Target, protein GrpE from the Parcubacteria group: MEEPNQNIQNSGGNENEAEKKLAECEAKRDEYLAGWQRAKADFLNYKKDELRRLQEFARYGNEELMRDLLGILDSFDLGISALEKMGPVEKGIYIIRGQTEEILRRYGVQKIEMQSHALFDPTVHEAVGEVESEEPPGTVLEEVSPGYRLHEKVLRPARVKIAKGKNVE

Starting binder, a 71-residue minibinder: QPDKRKAIRMMLRNLDRAVESLIRNGGSNRDQARKLERFLRRQKRNLEKILDGDDDDFVFEFIDAFDEAAQ

Folding the sequences together gives this model.
Amino acid sequence: MEEPNQNIQNSGGNENEAEKKLAECEAKRDEYLAGWQRAKADFLNYKKDELRRLQEFARYGNEELMRDLLGILDSFDLGISALEKMGPVEKGIYIIRGQTEEILRRYGVQKIEMQSHALFDPTVHEAVGEVESEEPPGTVLEEVSPGYRLHEKVLRPARVKIAKGKNVE
Amino acid sequence: QPDKRKAIRMMLRNLDRAVESLIRNGGSNRDQARKLERFLRRQKRNLEKILDGDDDDFVFEFIDAFDEAAQ
Repeated sequence: MEEPNQNIQNSGGNENEAEKKLAECEAKRDEYLAGWQRAKADFLNYKKDELRRLQEFARYGNEELMRDLLGILDSFDLGISALEKMGPVEKGIYIIRGQTEEILRRYGVQKIEMQSHALFDPTVHEAVGEVESEEPPGTVLEEVSPGYRLHEKVLRPARVKIAKGKNVE
Repeated sequence: QPDKRKAIRMMLRNLDRAVESLIRNGGSNRDQARKLERFLRRQKRNLEKILDGDDDDFVFEFIDAFDEAAQ
């Protein structure tokens, strides 16, 4: 397979041997450059994935703790309701409930707000009953229990009663 | 008054259950769970004061330690 090259170079054998070595060096350079570029691309993809994981942890890593704290808020609401049936409620109990909800808010947990005359939205509401009303069917009339979201994630829907319309009964 | 005490004792029991759950489930979020445990134990103490009638006009201070953790 080694046929002599019949084309005469501009230089003697030393120059031809130097050109071979240069070509081999350039091929190795290109091989290492391709390897470096592949390794860099892999590292950039790793960094991108790690940043995404850090952002998700920063936003949602405390979800289970926040669900536990919501249970406490529910317990306060039940206790306050029972106390209100018995007469005036000690102011400190409302303060405790308020501080508990404020801590939830600081961790990114917000109440799903009741909007006046809003239509039922199954992404944030759960219908637990229908009530005769003059409002259009599907209008949210009453919040039975509050809903909450952690940033964009609905932790639990607001449980609501919706309008049935006049023709039912 | 006895029915009011019963309702407040129910709230105290629920706080105890919540603290136990935080301790059990606080693994990967242990620092935040400890701060929440401290907050809940303070609220428990404040409810106990209300139950005992020691300071009916007792005003609770907000726990600033959670402001540092909310970042």

The site is a mostly helical, largely hydrophobic stretch of the target, including Leu65, Ile72, Phe76, Leu83, Ile93, Ile96 and Ile103. The binder meets it mainly with helices 1 and 2, plus part of helix 3. Structures and binding changes alike are a model's predictions, not measurements. Each variant mutates the best binder so far, called the parent, and is compared with it.

## Variant 1: L15A

Problem: Leu15, in binder helix 1, packs against target Phe76. What does shortening it to alanine do?

Solution: Computed binding goes down, and the binder's placement becomes uncertain. Alanine is probably too short to cover the aromatic ring. The parent stays.

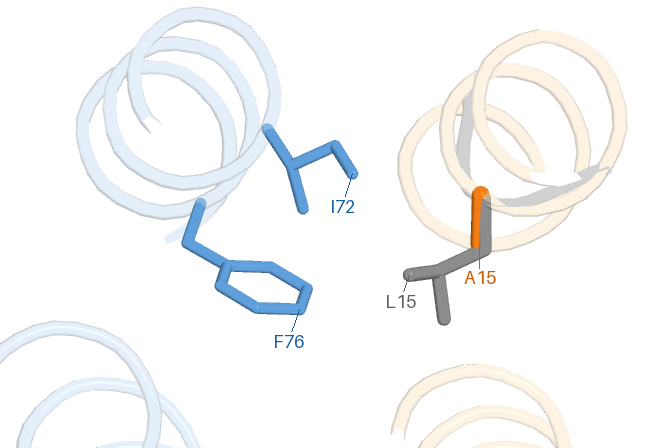
L15A near target Ile72 and Phe76, with the old side chain gray, the new one orange and target residues blue. Each close-up shows one of several predicted models, with close polar atoms joined by dashes; the text counts only contacts that most of the models share.

## Variant 2: A33W

Problem: Ala33, in binder helix 2, rests on target Leu65. How does tryptophan fare here?

Solution: The predicted effect is negative, with no reliable bound arrangement. The bulky indole likely crowds a close approach between helices. The mutation is dropped.

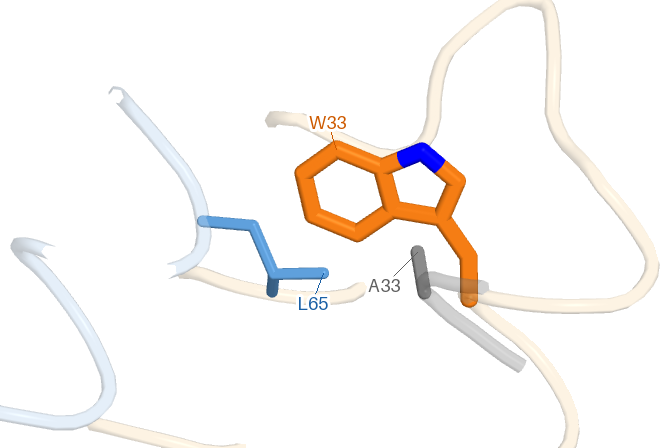
A33W beside target Leu65.

## Variant 3: F60R

Problem: Phe60, in binder helix 3, touches target Ile95. What follows from a charged arginine?

Solution: Computed binding hardly moves, so the parent stands. Arg60 makes no lasting target contact, but binder Val59 takes over at Ile95, which may compensate.

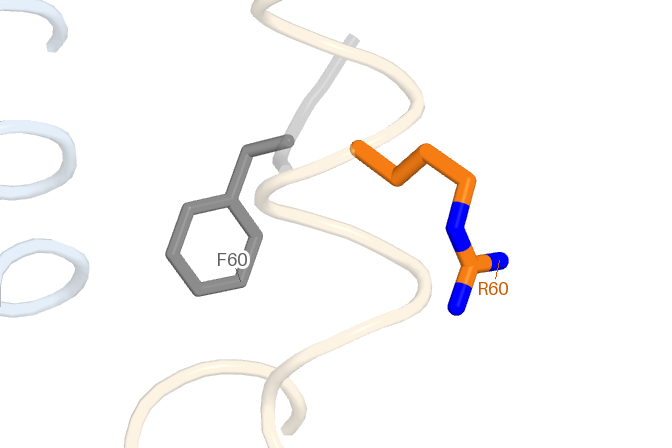
F60R, with the old binder overlaid on the new pose and no target residue close enough to draw.

## Variant 4: N14A

Problem: Asn14, in helix 1, packs against and hydrogen-bonds to target Ser75. What happens with alanine?

Solution: Computed binding goes up, and N14A joins the parent. Ala14 only grazes target Gly71, Ile72 and Ser75, but binder Met10 gains target Leu78, and Met11 gains Ile80 and Ile93. Binder Asn29, Leu36 and Leu40 lose their links to the target's Gly61 backbone, Leu65 and Ile72, respectively. Small, helix-favoring alanine may let helix 1 settle into better hydrophobic packing.

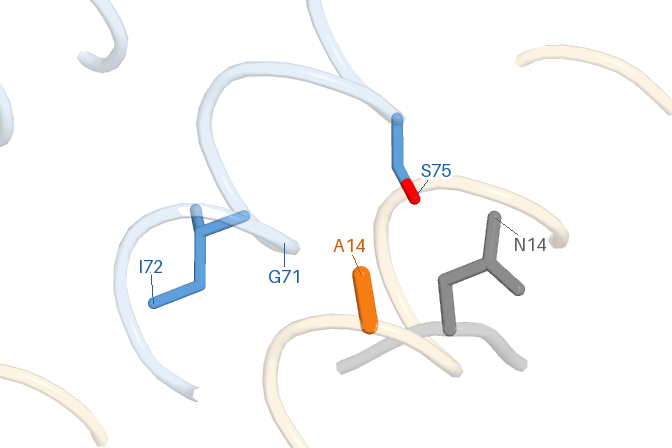
N14A near target Gly71, Ile72 and Ser75.

## Variant 5: A18L

Problem: Ala18, in helix 1, lies against target Ile72. What does the larger leucine do?

Solution: The mutation is expected to reduce affinity sharply and is discarded. No convincing complex emerges, suggesting room for little more than a methyl group.

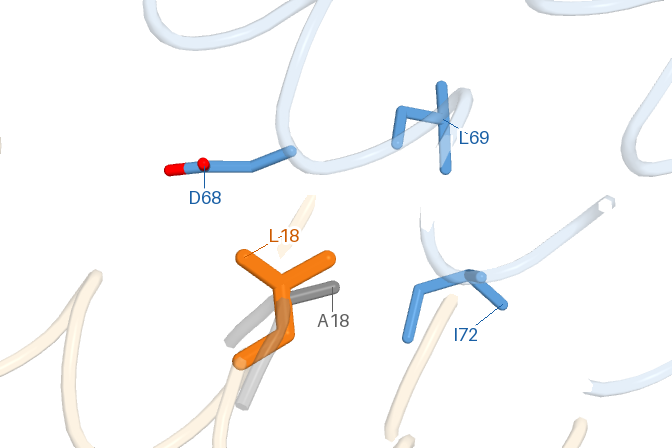
A18L near target Asp68, Leu69 and Ile72.

## Variant 6: L36K

Problem: Leu36, in helix 2, contacts target Tyr107. How does lysine compare?

Solution: Computed binding goes down steeply, and the docking becomes unreliable. Burying a charge among hydrophobic side chains is the likely cost. Leu36 stays.

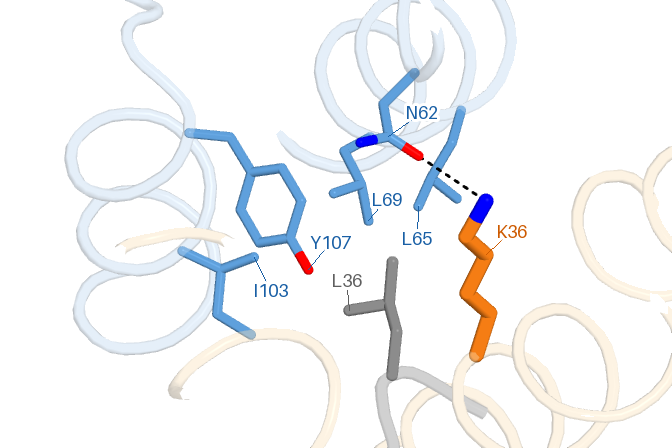
L36K among target Asn62, Leu65, Leu69, Ile103 and Tyr107.

## Variant 7: I50H

Problem: Ile50, in helix 2, sits against target Glu90, Gly92 and Ile93. What is the effect of histidine?

Solution: The predicted effect is strongly negative, leaving the binder without a well-defined position. A flat, polar ring probably fits this spot poorly. The parent is retained.

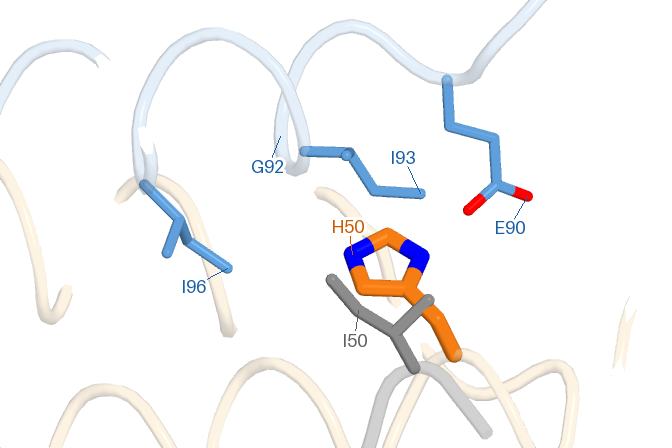
I50H near target Glu90, Gly92, Ile93 and Ile96.

## Variant 8: M11F

Problem: Met11, in helix 1, nestles among target Phe76, Gly79, Ile80 and Ile93. How does phenylalanine fare?

Solution: A large drop in computed binding rules it out. The complex is no longer confidently modelled, perhaps because a rigid ring cannot follow methionine's path.

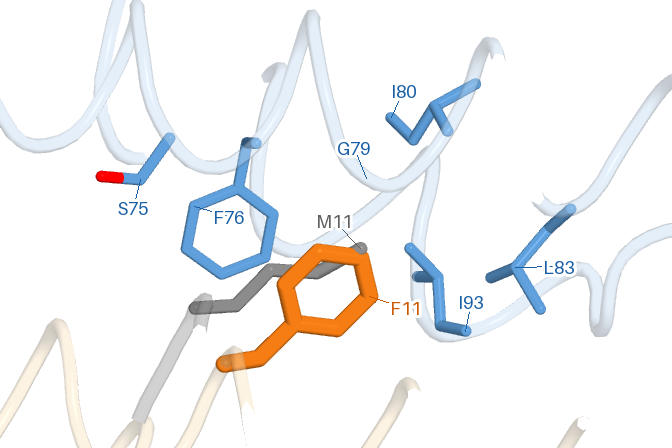
M11F among target Ser75, Phe76, Gly79, Ile80, Leu83 and Ile93.

## Variant 9: M11L

Problem: What if Met11, with those same partners, becomes leucine, which is close to it in size?

Solution: This too is expected to reduce affinity greatly, so Met11 remains. Leu11 keeps only target Phe76. Binder Met10 loses target Leu78, and Leu15 loses Ile72, although Leu40 regains it. Both replacements suggest that the pocket needs a long, flexible, unbranched chain.

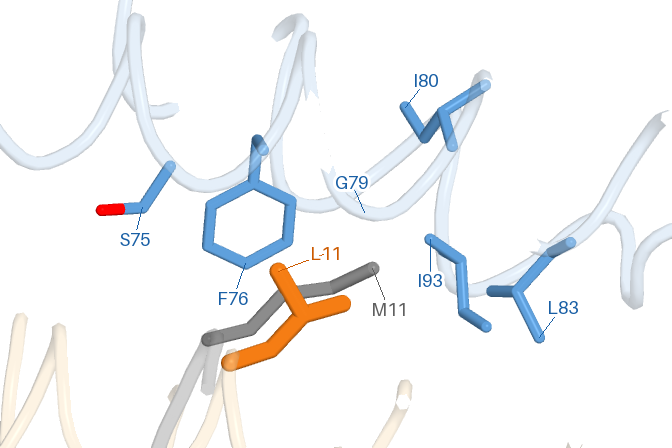
M11L among target Ser75, Phe76, Gly79, Ile80, Leu83 and Ile93.

## Variant 10: L40V

Problem: Leu40, in helix 2, only brushes target Leu69 and Ile72. What does the shorter valine do?

Solution: The predicted effect is positive, and L40V is carried forward. Val40 just skims target Ile72. Binder Met11 loses target Ile80, and Ser28 loses its packing on Phe57 and hydrogen bond to Asn62. These contacts do not explain the gain, though less bulk may ease the fit.

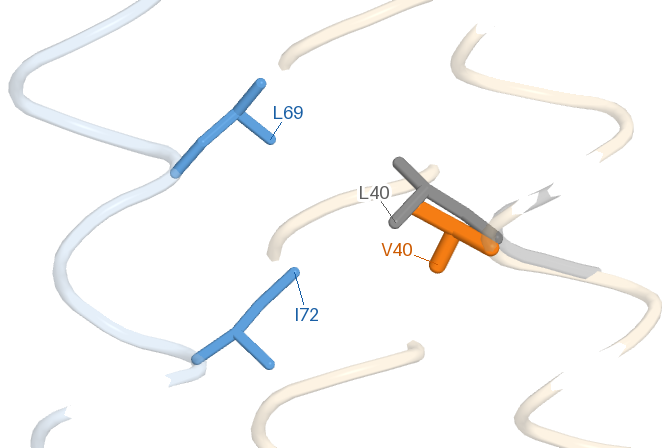
L40V near target Leu69 and Ile72.

## Variant 11: L47M and F58Y

Problem: Binder Leu47, in helix 2, touches target Ile96, while Phe58, in helix 3, touches Gly92 and Ile96. What do methionine and tyrosine do together?

Solution: Computed binding stays about level, and neither is kept. Met47 reaches target Phe76, Ile93 and Ile96, while Tyr58 holds no regular contact. A gain and a loss may cancel, but the pair cannot show this.

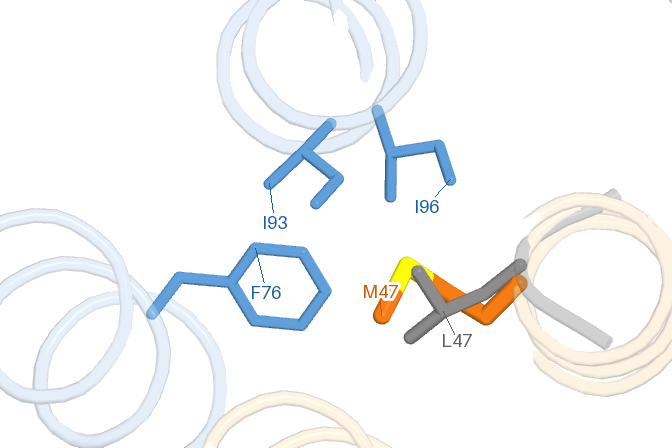
L47M near target Phe76, Ile93 and Ile96.

## Variant 12: M11F

Problem: With Val40 in the parent, Met11 contacts target Phe76, Gly79 and Ile93. How does phenylalanine fare in this setting?

Solution: Again computed binding goes far down, with no dependable placement. The mismatch seems to lie in the pocket itself. Met11 stays.

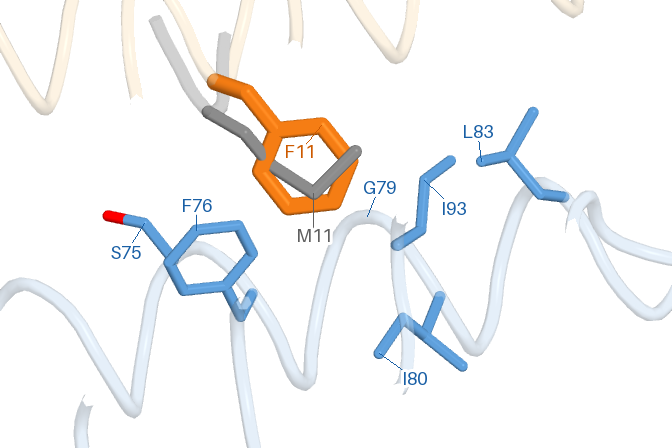
M11F in the Val40 binder, among target Ser75, Phe76, Gly79, Ile80, Leu83 and Ile93.

## Variant 13: F39L and I63V

Problem: Binder Phe39, in helix 2, covers target Gln99, Thr100 and Ile103, and Ile63, in helix 3, grazes Gln99. What happens when both shrink?

Solution: The pair is expected to reduce affinity and is set aside. Leu39 retains only target Ile103, and Val63 has no persistent partner. Binder Ser21 and Phe58 lose packing on target Asp68 and Gly92, respectively. Losing the broad ring is a plausible cause, but neither mutation is tested alone.

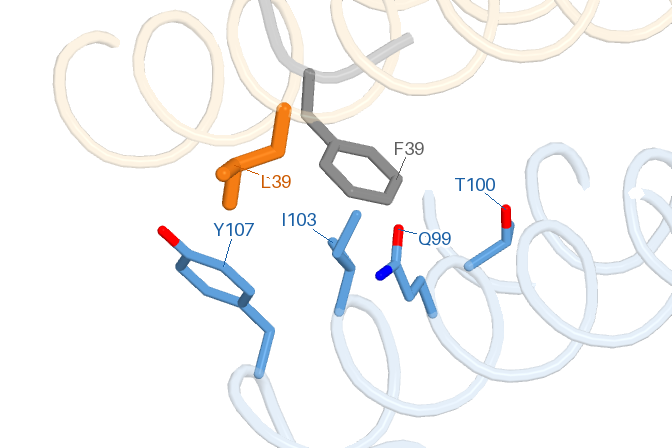
F39L near target Gln99, Thr100, Ile103 and Tyr107.

## Variant 14: F66L

Problem: Phe66, in helix 3, lies along target Gln99, Glu102 and Arg106. What changes with leucine?

Solution: The predicted effect is neutral, and the parent holds. Leu66 keeps those partners and adds target Ile103, which binder Ala69 also reaches. An aromatic ring appears optional here.

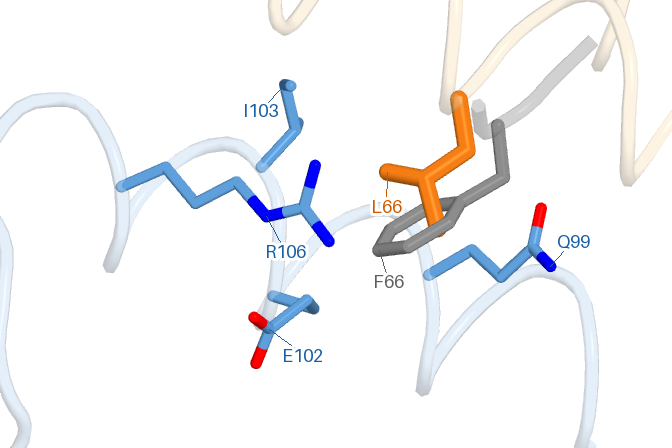
F66L near target Gln99, Glu102, Ile103 and Arg106.

## Variant 15: K4Q

Problem: Lys4, early in helix 1, packs against target Leu83 and Met86. What does neutral glutamine do?

Solution: Computed binding goes down markedly, so Lys4 remains. Gln4 touches the same residues, leaving the drop unexplained by contacts. Lysine's charge or length may matter.

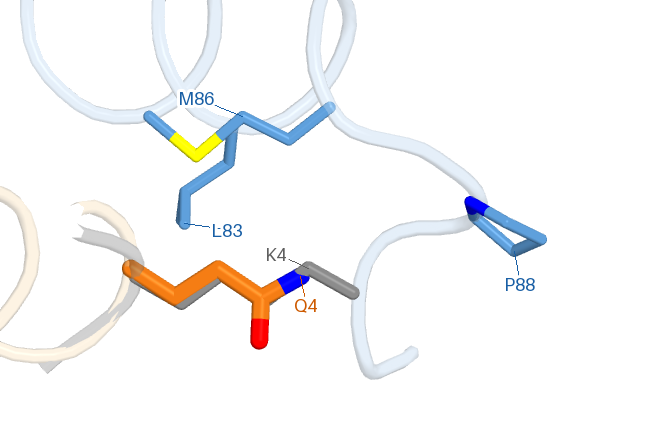
K4Q near target Leu83, Met86 and Pro88.

## Variant 16: Q32S and A70Y

Problem: Binder Gln32, in helix 2, hydrogen-bonds to target Asn62 and packs on Tyr107, while Ala70, ending helix 3, touches Arg106. What comes of shrinking one and enlarging the other?

Solution: Together they are expected to enhance affinity, and both enter the parent. Ser32 lightly touches target Asn62, Leu65 and Tyr107, without the hydrogen bond. Tyr70 spans target Ile103 and Arg106. The ring may add useful packing, or serine may relieve crowding; their shares cannot be separated.

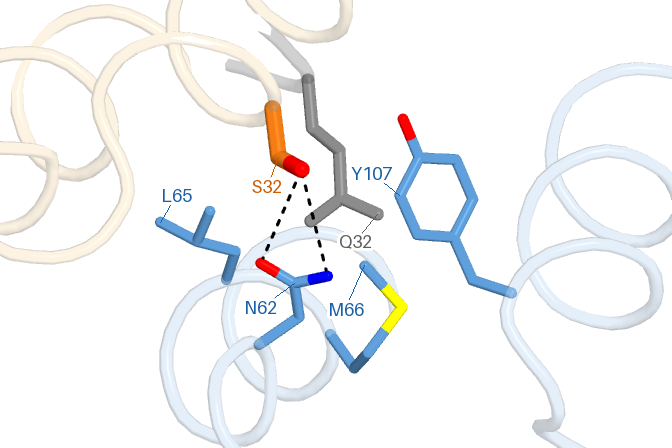
Q32S near target Asn62, Leu65, Met66 and Tyr107.

## Variant 17: F60I

Problem: Phe60, in helix 3, now has no consistent target contact. What does isoleucine change?

Solution: Computed binding is essentially unchanged, and Phe60 stays. Ile60 also sits clear of the target, though binder Asn29 loses its hydrogen bond to the target's Gly61 backbone. As with arginine, the position seems tolerant.

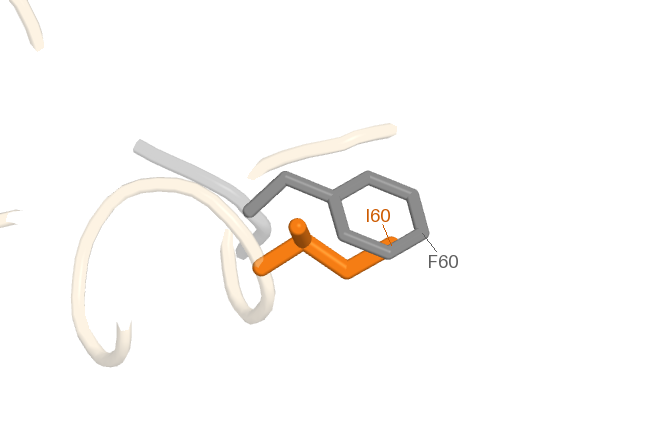
F60I, with no target residue close enough to draw.

## Variant 18: I63L

Problem: Ile63, in helix 3, has no stable target partner in this parent. How does its isomer leucine compare?

Solution: The predicted effect is negligible, and the mutation is not adopted. Leu63 also stays off the target, so its branching probably matters little.

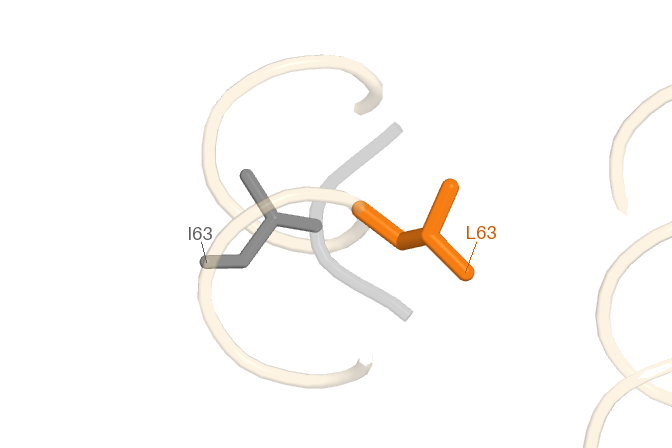
I63L, with no target residue near enough to show.

## What the target wants

The best design is variant 16, carrying N14A, Q32S, L40V and A70Y. Its interface is confidently modelled, and its computed binding is far above the start.

Final binder: QPDKRKAIRMMLRALDRAVESLIRNGGSNRDSARKLERFVRRQKRNLEKILDGDDDDFVFEFIDAFDEAYQ

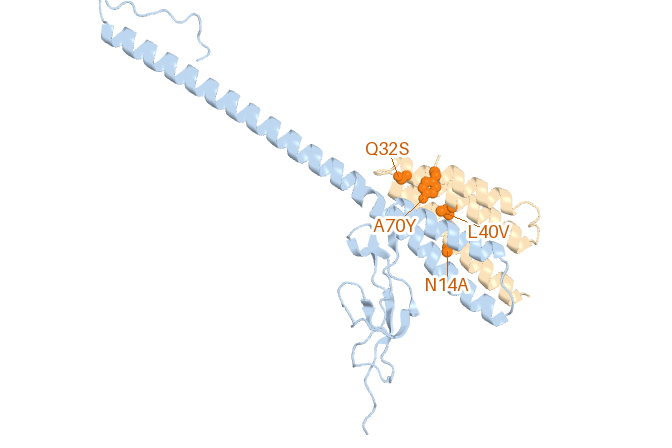
The final complex, with the target pale blue, the binder pale orange and side chains that differ from the start as orange spheres.

The predictions favor well-fitted hydrophobic side chains along binder helices 1 and 2. These include flexible Met11 against target Phe76, Gly79 and Ile93, Leu15 against Ile72 and Phe76, Leu36 against Leu65, Leu69 and Tyr107, and Ile50 against Glu90, Gly92 and Ile93. They also favor keeping Lys4 beside target Leu83 and Met86 and, less certainly, Phe39 over Gln99, Thr100 and Ile103.

Where the helices come close, they favor small binder residues: alanine at 14, 18 and 33, and valine at 40. Ser32 and Tyr70 are supported only as a pair. Binder positions 60, 63 and 66 look more forgiving.

The changes to avoid, by these predictions, are bulk at binder positions 18 and 33, charged or polar side chains at 36 and 50, trimming Leu15, neutralizing Lys4 with glutamine, and a ring or branched chain at 11.